The target is shikimate kinase from Thermodesulfobacteriota.

Target sequence: MKNVVLTGYRCTGKTSVGRGLATRLRRPFFDTDDLVRERTGMSVRRIVAEQGWASFRAVEKAVIADLASMQGAVVALGGGAVLDPENAAAVKENGRVIWLVADARTIVARMGEDPVSASQRPSLRGTDRLTETVQVLSERTPVYRAAADFTVDTTGKTVDDIAAEIDGFLARIPDMTPPGGTDPCGS

Starting nanobody, numbered sequentially along the chain: QVQLQESGGGLVQTGGSLRLSCKASGRTSDIYYMAWSRQAPGKQREFVASIFSENGITYYSGSVKGRFTVSRDNAKETVYLQMNDLKPEDSAVYYCAAGLDVTMSLSGSHYDYWGRGTQVTVSS

The two are predicted to dock like this:
Amino acid sequence: MKNVVLTGYRCTGKTSVGRGLATRLRRPFFDTDDLVRERTGMSVRRIVAEQGWASFRAVEKAVIADLASMQGAVVALGGGAVLDPENAAAVKENGRVIWLVADARTIVARMGEDPVSASQRPSLRGTDRLTETVQVLSERTPVYRAAADFTVDTTGKTVDDIAAEIDGFLARIPDMTPPGGTDPCGS
Amino acid sequence: QVQLQESGGGLVQTGGSLRLSCKASGRTSDIYYMAWSRQAPGKQREFVASIFSENGITYYSGSVKGRFTVSRDNAKETVYLQMNDLKPEDSAVYYCAAGLDVTMSLSGSHYDYWGRGTQVTVSS
């Protein structure tokens, strides 16, 4: 039974949707950033600050390789994970990849719930965040699209709505059915 | 309000086998998965194996994969750990654990309910 893999930029709801979907499917849920934290004892931000991006990406890749070898899990990927072609290939080989989409303004609004310290530029009324978000999305969208088997726009939807939409997609794919199960029941 | 009770630990020779049991009682319908964790003296608790209640999907740490098998008897509310080809480094207190939501730790430390543990000692 293949994994369900959620990808997309930060603040698109991967963890919340992933947990909700896993609950509906009665499957285990994993978040790669959480597993990196468990493996290292450090937050992603701290790893990057103290050891650099290359160190973080190496641990992230090891976590993804472990998860890709599993069966029947729901996995939320870090926003940059699929930029590495080896990670993308690993998750696609044994999984169905769902791209969670939100527009840049929605993403920035979700980020804006962070009480940003005075050391950042608070007088920029979200413009630097919005400009960065638009640029990163533009750069990453082709990669997310190429990885995805299914795309869900999260804008204006609840976690339950999005999980139900994904569940409906998965129900039409035979390799998402439990082993030895042929469902004889039609709707 | 879940209680977990391990049994089956003991002393065994290198290369031998043991089967651990963990019986769950109380509000067992809330359990999403059961897991085995172990702790050797002076070491951190580590993940061994897990089994998901509804679909029977199993996960193993790399150190035990191919030697250990986790299984479940739903009628008895019991999970088993069959340990084959035991090595001295498998010596530890083995804990049964249960998770009440779908999020599962692979560190072996972040579960909702724990048993008291059962000692496994592998002699050379």

All structures here are computed, and every change in binding reflects a model's prediction for that variant rather than a measurement.

## Round 1: Position 106

Following the substitution of Leu106 to Thr in CDR3, the target is predicted to be bound better than by the starting design. The leucine lies against the target's Phe30, Leu35 and Met70, while its backbone hydrogen-bonds to Glu38 on a target helix. Threonine gives up the hydrophobic contacts, keeps the backbone bond and adds a second bond to Glu38 through its hydroxyl.

The vacated patch does not stay empty. The binder's Tyr59 leaves the target's Pro28 and now covers the same three residues, so the gain may come from this rearrangement as well as the new bond. The variant becomes the template, the design on which further substitutions are made.

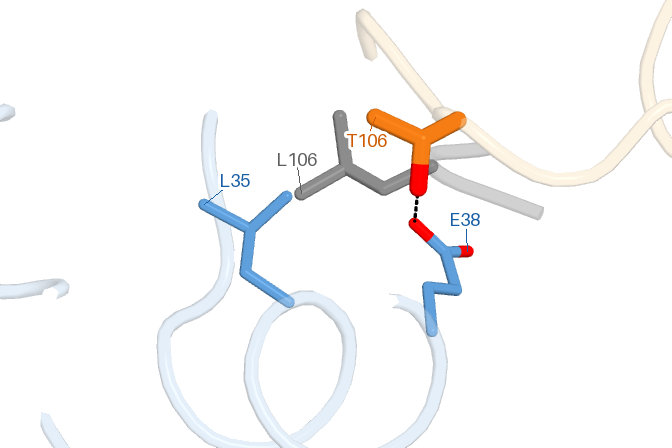
Leu106 to Thr beside the target's Leu35 and Glu38, with the old binder laid onto the new pose, the old side chain gray, the new one orange and target residues blue. The close-ups each come from a single predicted structure, whose polar contacts are dashed; a bond that most other predictions lack is treated as absent in the text.

## Round 2: Positions 52, 57 and 58

In the variant combining Phe52 to Ser, Ile57 to Thr and Thr58 to Gly, all in CDR2, the predicted bond with the target is far weaker than in the template. Phe52 normally rests on the target loop formed by Arg26, Arg27 and Pro28, Ile57 meets Pro28 and Gly72, and Thr58 only grazes Met70.

The variant cannot be placed on the target with confidence, so there are no new contacts to read. Trading two hydrophobic side chains for small polar ones plausibly strips away too much packing, but the three effects cannot be separated. The template stays.

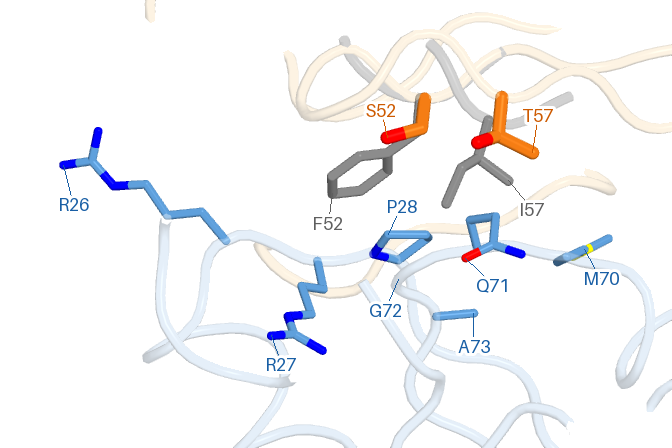
Ile57 to Thr and Phe52 to Ser, laid onto the template's pose near the target's Arg26 to Pro28 and Met70 to Ala73.

## Round 3: Position 102

Here Val102 to Leu, in CDR3, is examined, and predicted binding is greatly diminished by it. Valine sits against Ala22 and Thr23 on a target helix, and its main chain hydrogen-bonds to that of Phe29 on a target strand. With leucine, no reliable pose emerges. My guess is that the longer side chain does not fit beside the helix while the backbones stay paired, and valine's β-branching also favors an extended chain. We keep Val102.

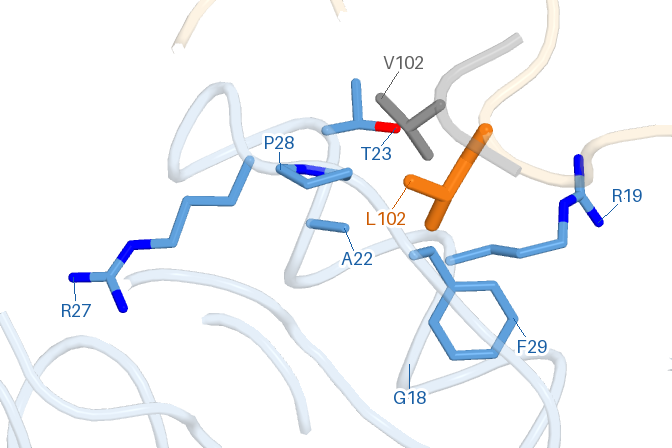
Val102 to Leu, laid onto the template's pose among the target's Arg19, Ala22, Thr23 and Phe29.

## Round 4: Position 59

It seems that Tyr59 to Phe, when placed in the template's CDR2, is unfavorable to predicted binding. Both rings pack against the target's Phe30, Leu35 and Met70, but only tyrosine can hydrogen-bond to its Arg39. Since the two residues differ by just a hydroxyl, that bond is the likeliest explanation for the loss. Tyr59 is retained.

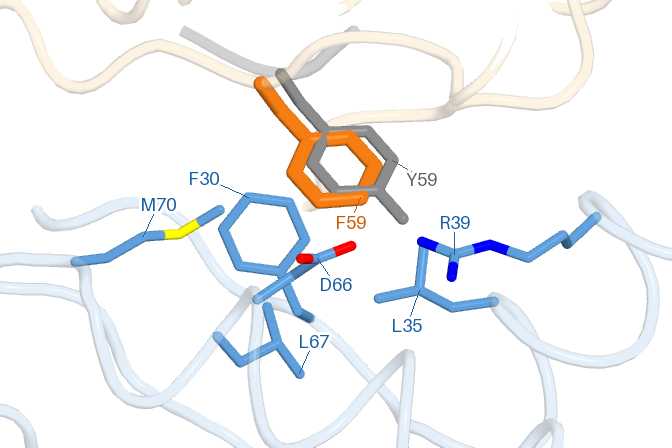
Tyr59 to Phe, shown with the target's Phe30, Leu35, Arg39 and Met70.

## Round 5: Position 105

It is through Ser105 to Met that CDR3 is modified, and the binder's computed affinity falls sharply. Serine hydrogen-bonds to the target's Glu38, whereas methionine has no hydroxyl to offer and finds no stable contact.

The damage spreads along the binder's loop: Thr106 loses both its bonds to Glu38, and Ser107 no longer leans on it. These three residues appear to hold the glutamate cooperatively, so one bulky, nonpolar replacement can disengage them all. The template is unchanged.

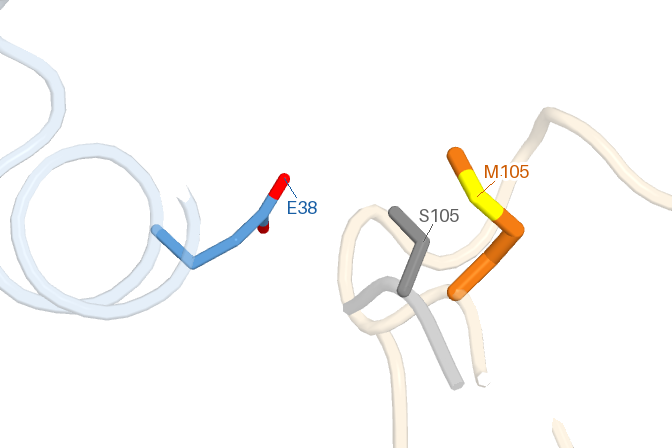
Ser105 to Met next to the target's Glu38.

## Round 6: Position 57

With Ile57 to Val in CDR2, the modelled association with the target seems to improve greatly. Isoleucine touches the target's Pro28 and Gly72. Valine, one carbon smaller, keeps Pro28 and settles against Phe30 and Met70, while the binder's Asn55 gains a hydrogen bond to the backbone of Gly72.

A smaller side chain reaching more of the hydrophobic surface suggests that isoleucine holds the loop slightly too far out. Val57 joins Thr106 in the template.

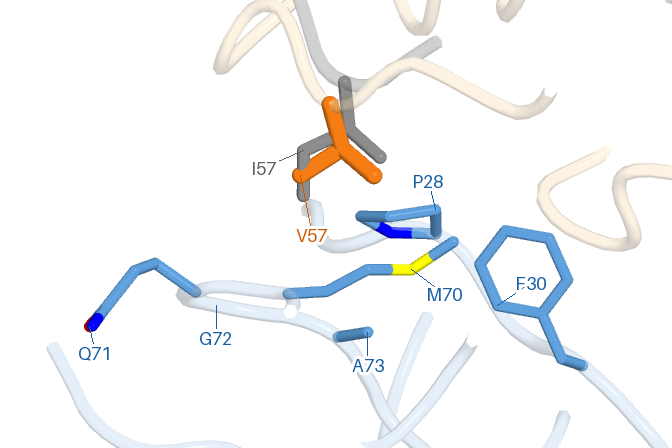
Ile57 to Val among the target's Pro28, Phe30, Met70 and Gly72.

## Round 7: Position 106

Following Thr106 to Phe, the target is expected to be bound far worse than by the template. The ring packs on the target's Phe30 and Leu35 and the backbone bond to Glu38 survives, but the side-chain bond to Glu38 is gone. The binder's Tyr59 also loses a contact it has been making with the target's Leu67.

This echoes the original leucine. A large hydrophobic residue here cannot bond to the glutamate through its side chain, and it probably competes with Tyr59 for the same surface. Thr106 stays.

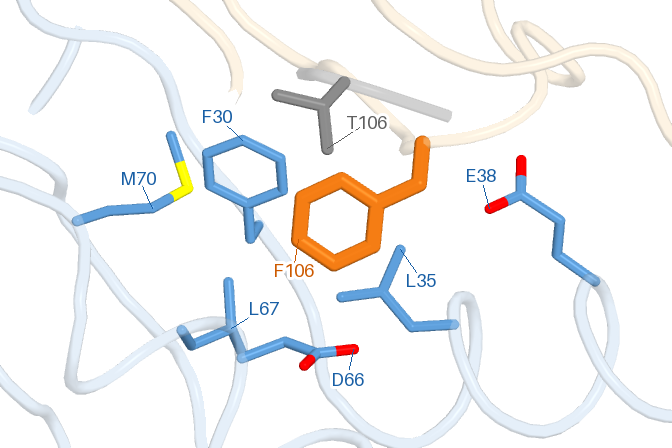
Thr106 to Phe near the target's Phe30, Leu35, Glu38 and Leu67, with the old binder laid onto the new pose.

## Round 8: Positions 57, 59 and 105

In the variant carrying Val57 to Gly, Tyr59 to Met and Ser105 to Gly, the computed bond with the target is much weaker than in the template. Gly57 has no side chain to replace valine's packing. Met59 still reaches the target's Phe30 and Met70, but not Leu35, Leu67 or Arg39. Gly105 merely brushes Leu35 and Glu38, without serine's hydrogen bond.

The binder shifts, and its framework residue Lys65 loses a salt bridge to the target's Asp66. New hydrogen bonds from the binder's His110 to the target's Asp34 and Glu38 evidently do not compensate. No single substitution can be blamed, and none is kept.

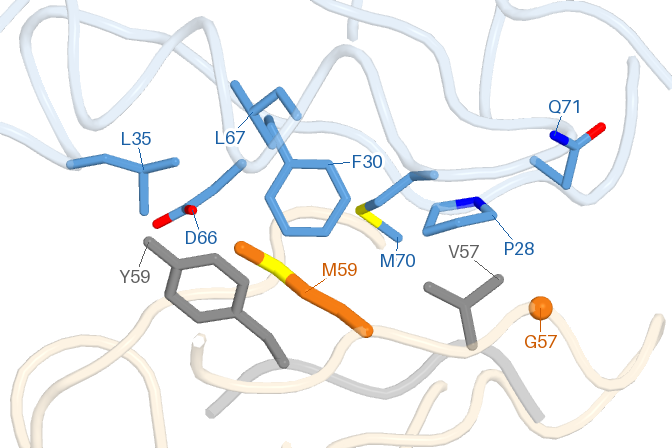
Tyr59 to Met and Val57 to Gly, shown with the target's Pro28, Phe30, Leu35, Leu67 and Met70.

## Round 9: Position 59

Here Tyr59 to Gln is examined, and modelled binding is severely diminished by it. Of tyrosine's partners on the target, glutamine keeps only Met70, and it hydrogen-bonds to the backbone of Gln71 instead of to Arg39.

The pose moves as well. The binder's Asn55 switches from the backbone of Gly72 to that of Arg26, the Lys65 salt bridge to Asp66 breaks, and Thr106 loses its backbone bond to Glu38. Hydrogen-bonding ability alone is apparently insufficient here, and the ring may help set the position of the whole binder. The template keeps its tyrosine.

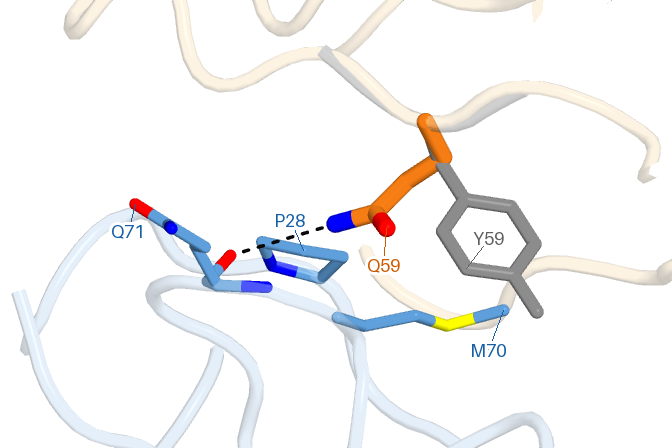
Tyr59 to Gln near the target's Pro28, Met70 and Gln71, with the old binder laid onto the new pose.

## Round 10: Position 59

It seems that Tyr59 to Leu, when placed in the template, is highly unfavorable to predicted binding. Leucine packs on the target's Phe30 and Met70 but falls short of Leu35 and Leu67 and cannot bond to Arg39. The binder's Asn55 also lets go of the target's Gly72.

Read alongside phenylalanine and glutamine, this suggests that the site uses both parts of tyrosine: a broad ring to span the patch and a hydroxyl at its far end. Tyr59 remains.

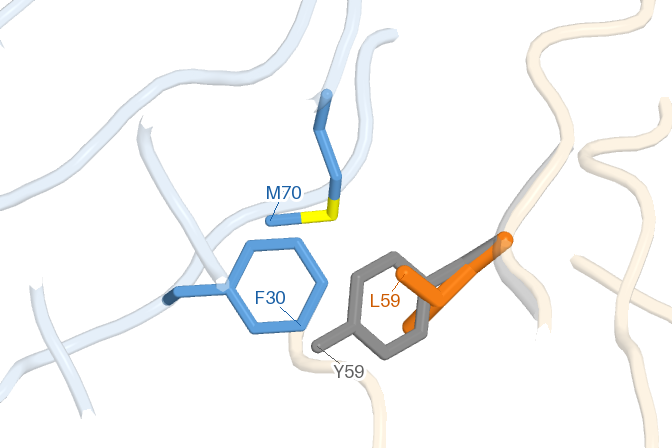
Tyr59 to Leu beside the target's Phe30 and Met70, with the old binder laid onto the new pose.

## Round 11: Positions 52, 107 and 110

It is through Phe52 to Trp, Ser107 to Arg and His110 to Ser that the binder is modified, and its predicted affinity falls steeply. Trp52 covers the same target loop as phenylalanine and adds a hydrogen bond to the backbone of Arg26. Arg107 keeps serine's contact with Glu38 and forms a salt bridge to it, but comes close to the like charge of the target's Arg37. Ser110 loses histidine's faint touch on Glu38.

Elsewhere, the binder's Asp101 and Thr103 gain a salt bridge and a hydrogen bond, respectively, to the target's Arg19, and Thr106 meets Leu35. However, Ser105 loses its bond to Glu38. That loss and the charge repulsion may outweigh the gains, though the contacts do not settle the cause. The template stands.

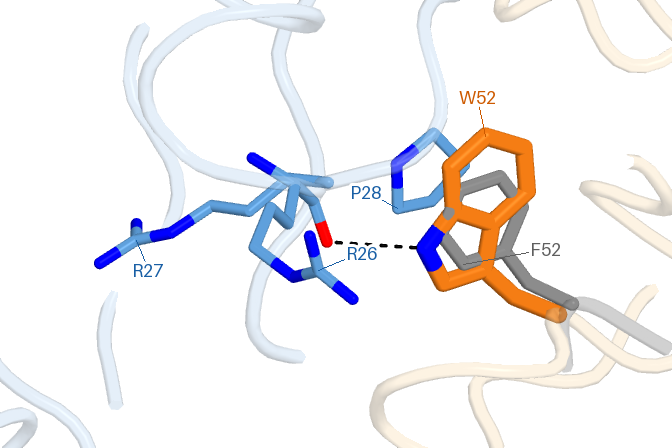
Phe52 to Trp against the target's Arg26, Arg27 and Pro28.

## Round 12: Positions 99, 104 and 108

With Gly99 to Ser, Met104 to Ile and Gly108 to Ala, all in CDR3, the computed association seems to improve. Positions 99 and 108 make no lasting contact with the target before or after. Ile104 does what methionine does, packing on the target's Pro28 and Phe30 and pairing its backbone with Phe29. The binder's Thr103 gains a hydrogen bond to Arg19, while its Tyr59, Val102 and Ser107 lose packing on the target's Leu67, Phe29 and Glu38, respectively.

These contacts do not obviously explain the gain. Replacing two glycines and adding a β-branched residue could steady the loop, but that is conjecture, and the credit belongs to the set. All three enter the template.

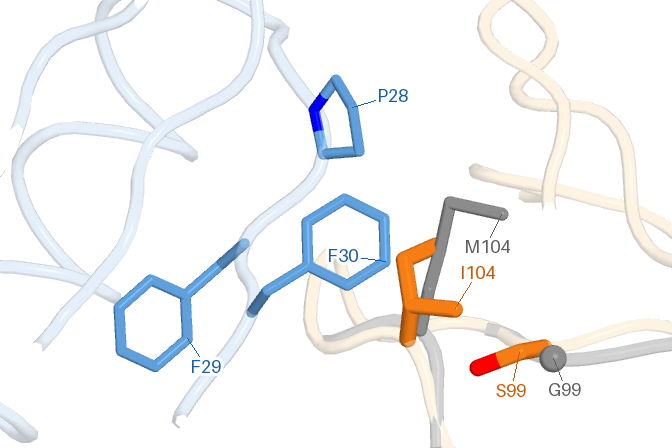
Met104 to Ile and Gly99 to Ser, shown with the target's Pro28, Phe29 and Phe30.

## Round 13: Position 107

Following Ser107 to Arg, the target is predicted to be bound about as well as by the template. Serine by now only skims the target's Glu38, whereas arginine packs against it and forms a salt bridge. The charge pair may earn little because it costs desolvation and the ordering of a long side chain.

The result also hints that Arg107 alone does not account for the loss in round 11, although the template differs. Ser107 is kept.

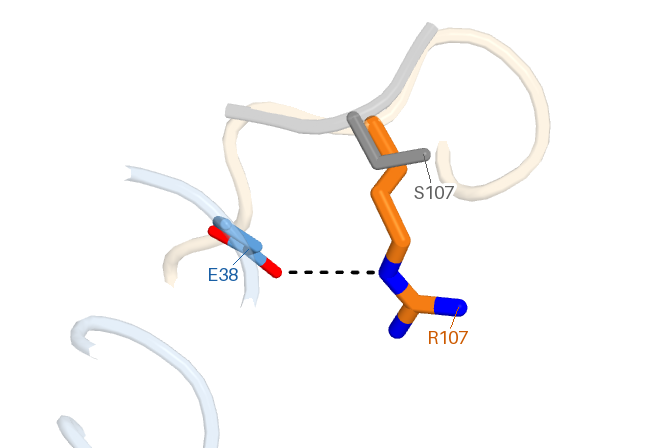
Ser107 to Arg beside the target's Glu38.

## Round 14: Position 104

In the Ile104 to Trp variant, the modelled bond with the target is far weaker than in the template. The backbone pairing with the target's Phe29 persists, as does contact with Phe30, but the side chain trades Pro28 for Leu35. Methionine and isoleucine both reach Pro28, so the indole may be too bulky for that spot and be pushed toward the surface Tyr59 uses. We stay with Ile104.

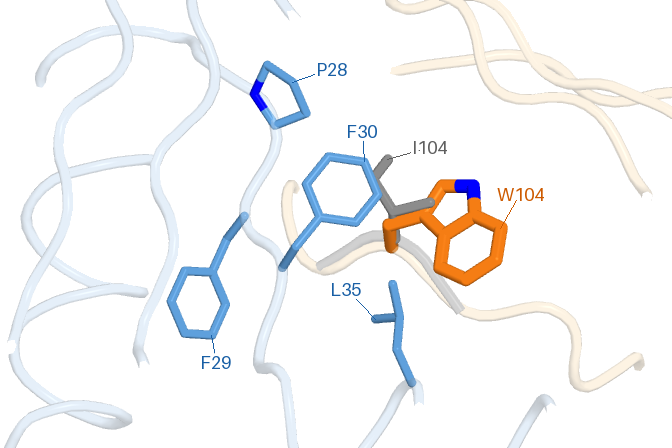
Ile104 to Trp among the target's Pro28, Phe29, Phe30 and Leu35.

## Round 15: Position 32

Here Tyr32 to Leu, in CDR1, is examined, and predicted binding is essentially unaffected by it. Tyrosine makes only glancing contact with the target's Thr23 and Arg26, and leucine makes none that lasts. The binder's Tyr59 regains the target's Leu67, to no evident benefit. Position 32 appears peripheral, and the template keeps Tyr32.

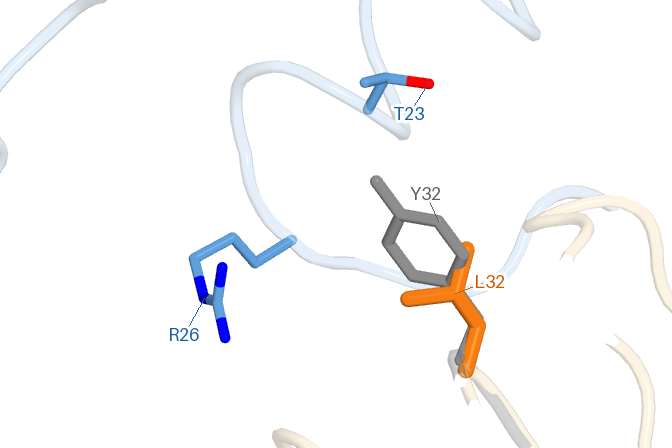
Tyr32 to Leu near the target's Thr23 and Arg26.

## What the predictions favor

The best design is the template from round 12, carrying Ile57 to Val, Gly99 to Ser, Met104 to Ile, Leu106 to Thr and Gly108 to Ala. Its interface is modelled with confidence, and it is predicted to bind far better than the starting nanobody.

Final sequence: QVQLQESGGGLVQTGGSLRLSCKASGRTSDIYYMAWSRQAPGKQREFVASIFSENGVTYYSGSVKGRFTVSRDNAKETVYLQMNDLKPEDSAVYYCAASLDVTISTSASHYDYWGRGTQVTVSS

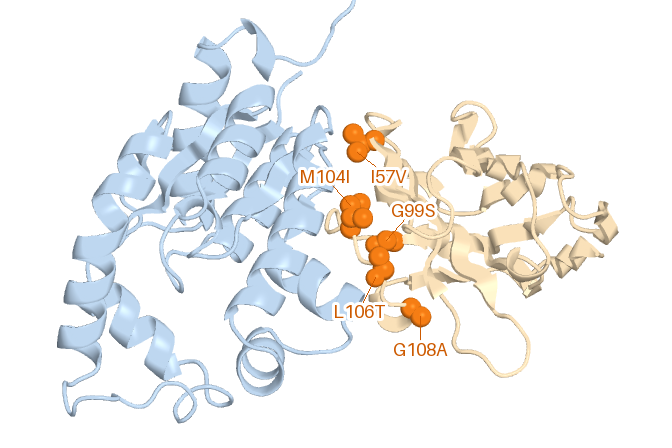
The final complex, with the target pale blue, the binder pale orange and the side chains that differ from the start as orange spheres.

The predictions favor a CDR3 that pairs its backbone with the target's Phe29 through positions 102 and 104. These suit modest aliphatic side chains: valine at 102 against the target's Ala22, and isoleucine or methionine at 104 against Pro28 and Phe30. Just beyond, the small hydroxyl-bearing Ser105 and Thr106 hold the target's Glu38.

In CDR2, position 59 calls for tyrosine, with its ring on the target's Phe30, Leu35 and Met70 and its hydroxyl on Arg39. Position 57 does best with a compact valine at the target's Pro28. Phe52 covers the target loop from Arg26 to Pro28, though it is never varied alone. Around this core, the binder's Glu54 and Lys65 form salt bridges to the target's Arg26 and Asp66, and its Asn55 and Thr103 hydrogen-bond to Gly72 and Arg19.

The predictions argue against enlarging position 102, putting tryptophan at 104, placing large hydrophobic residues at 105 or 106, and giving up either the ring or the hydroxyl of Tyr59. An extra salt bridge from position 107 brings no clear gain. Overall, they favor side chains small enough to let both loops sit close, with the hydrophobic patch by Leu35 left to the tyrosine.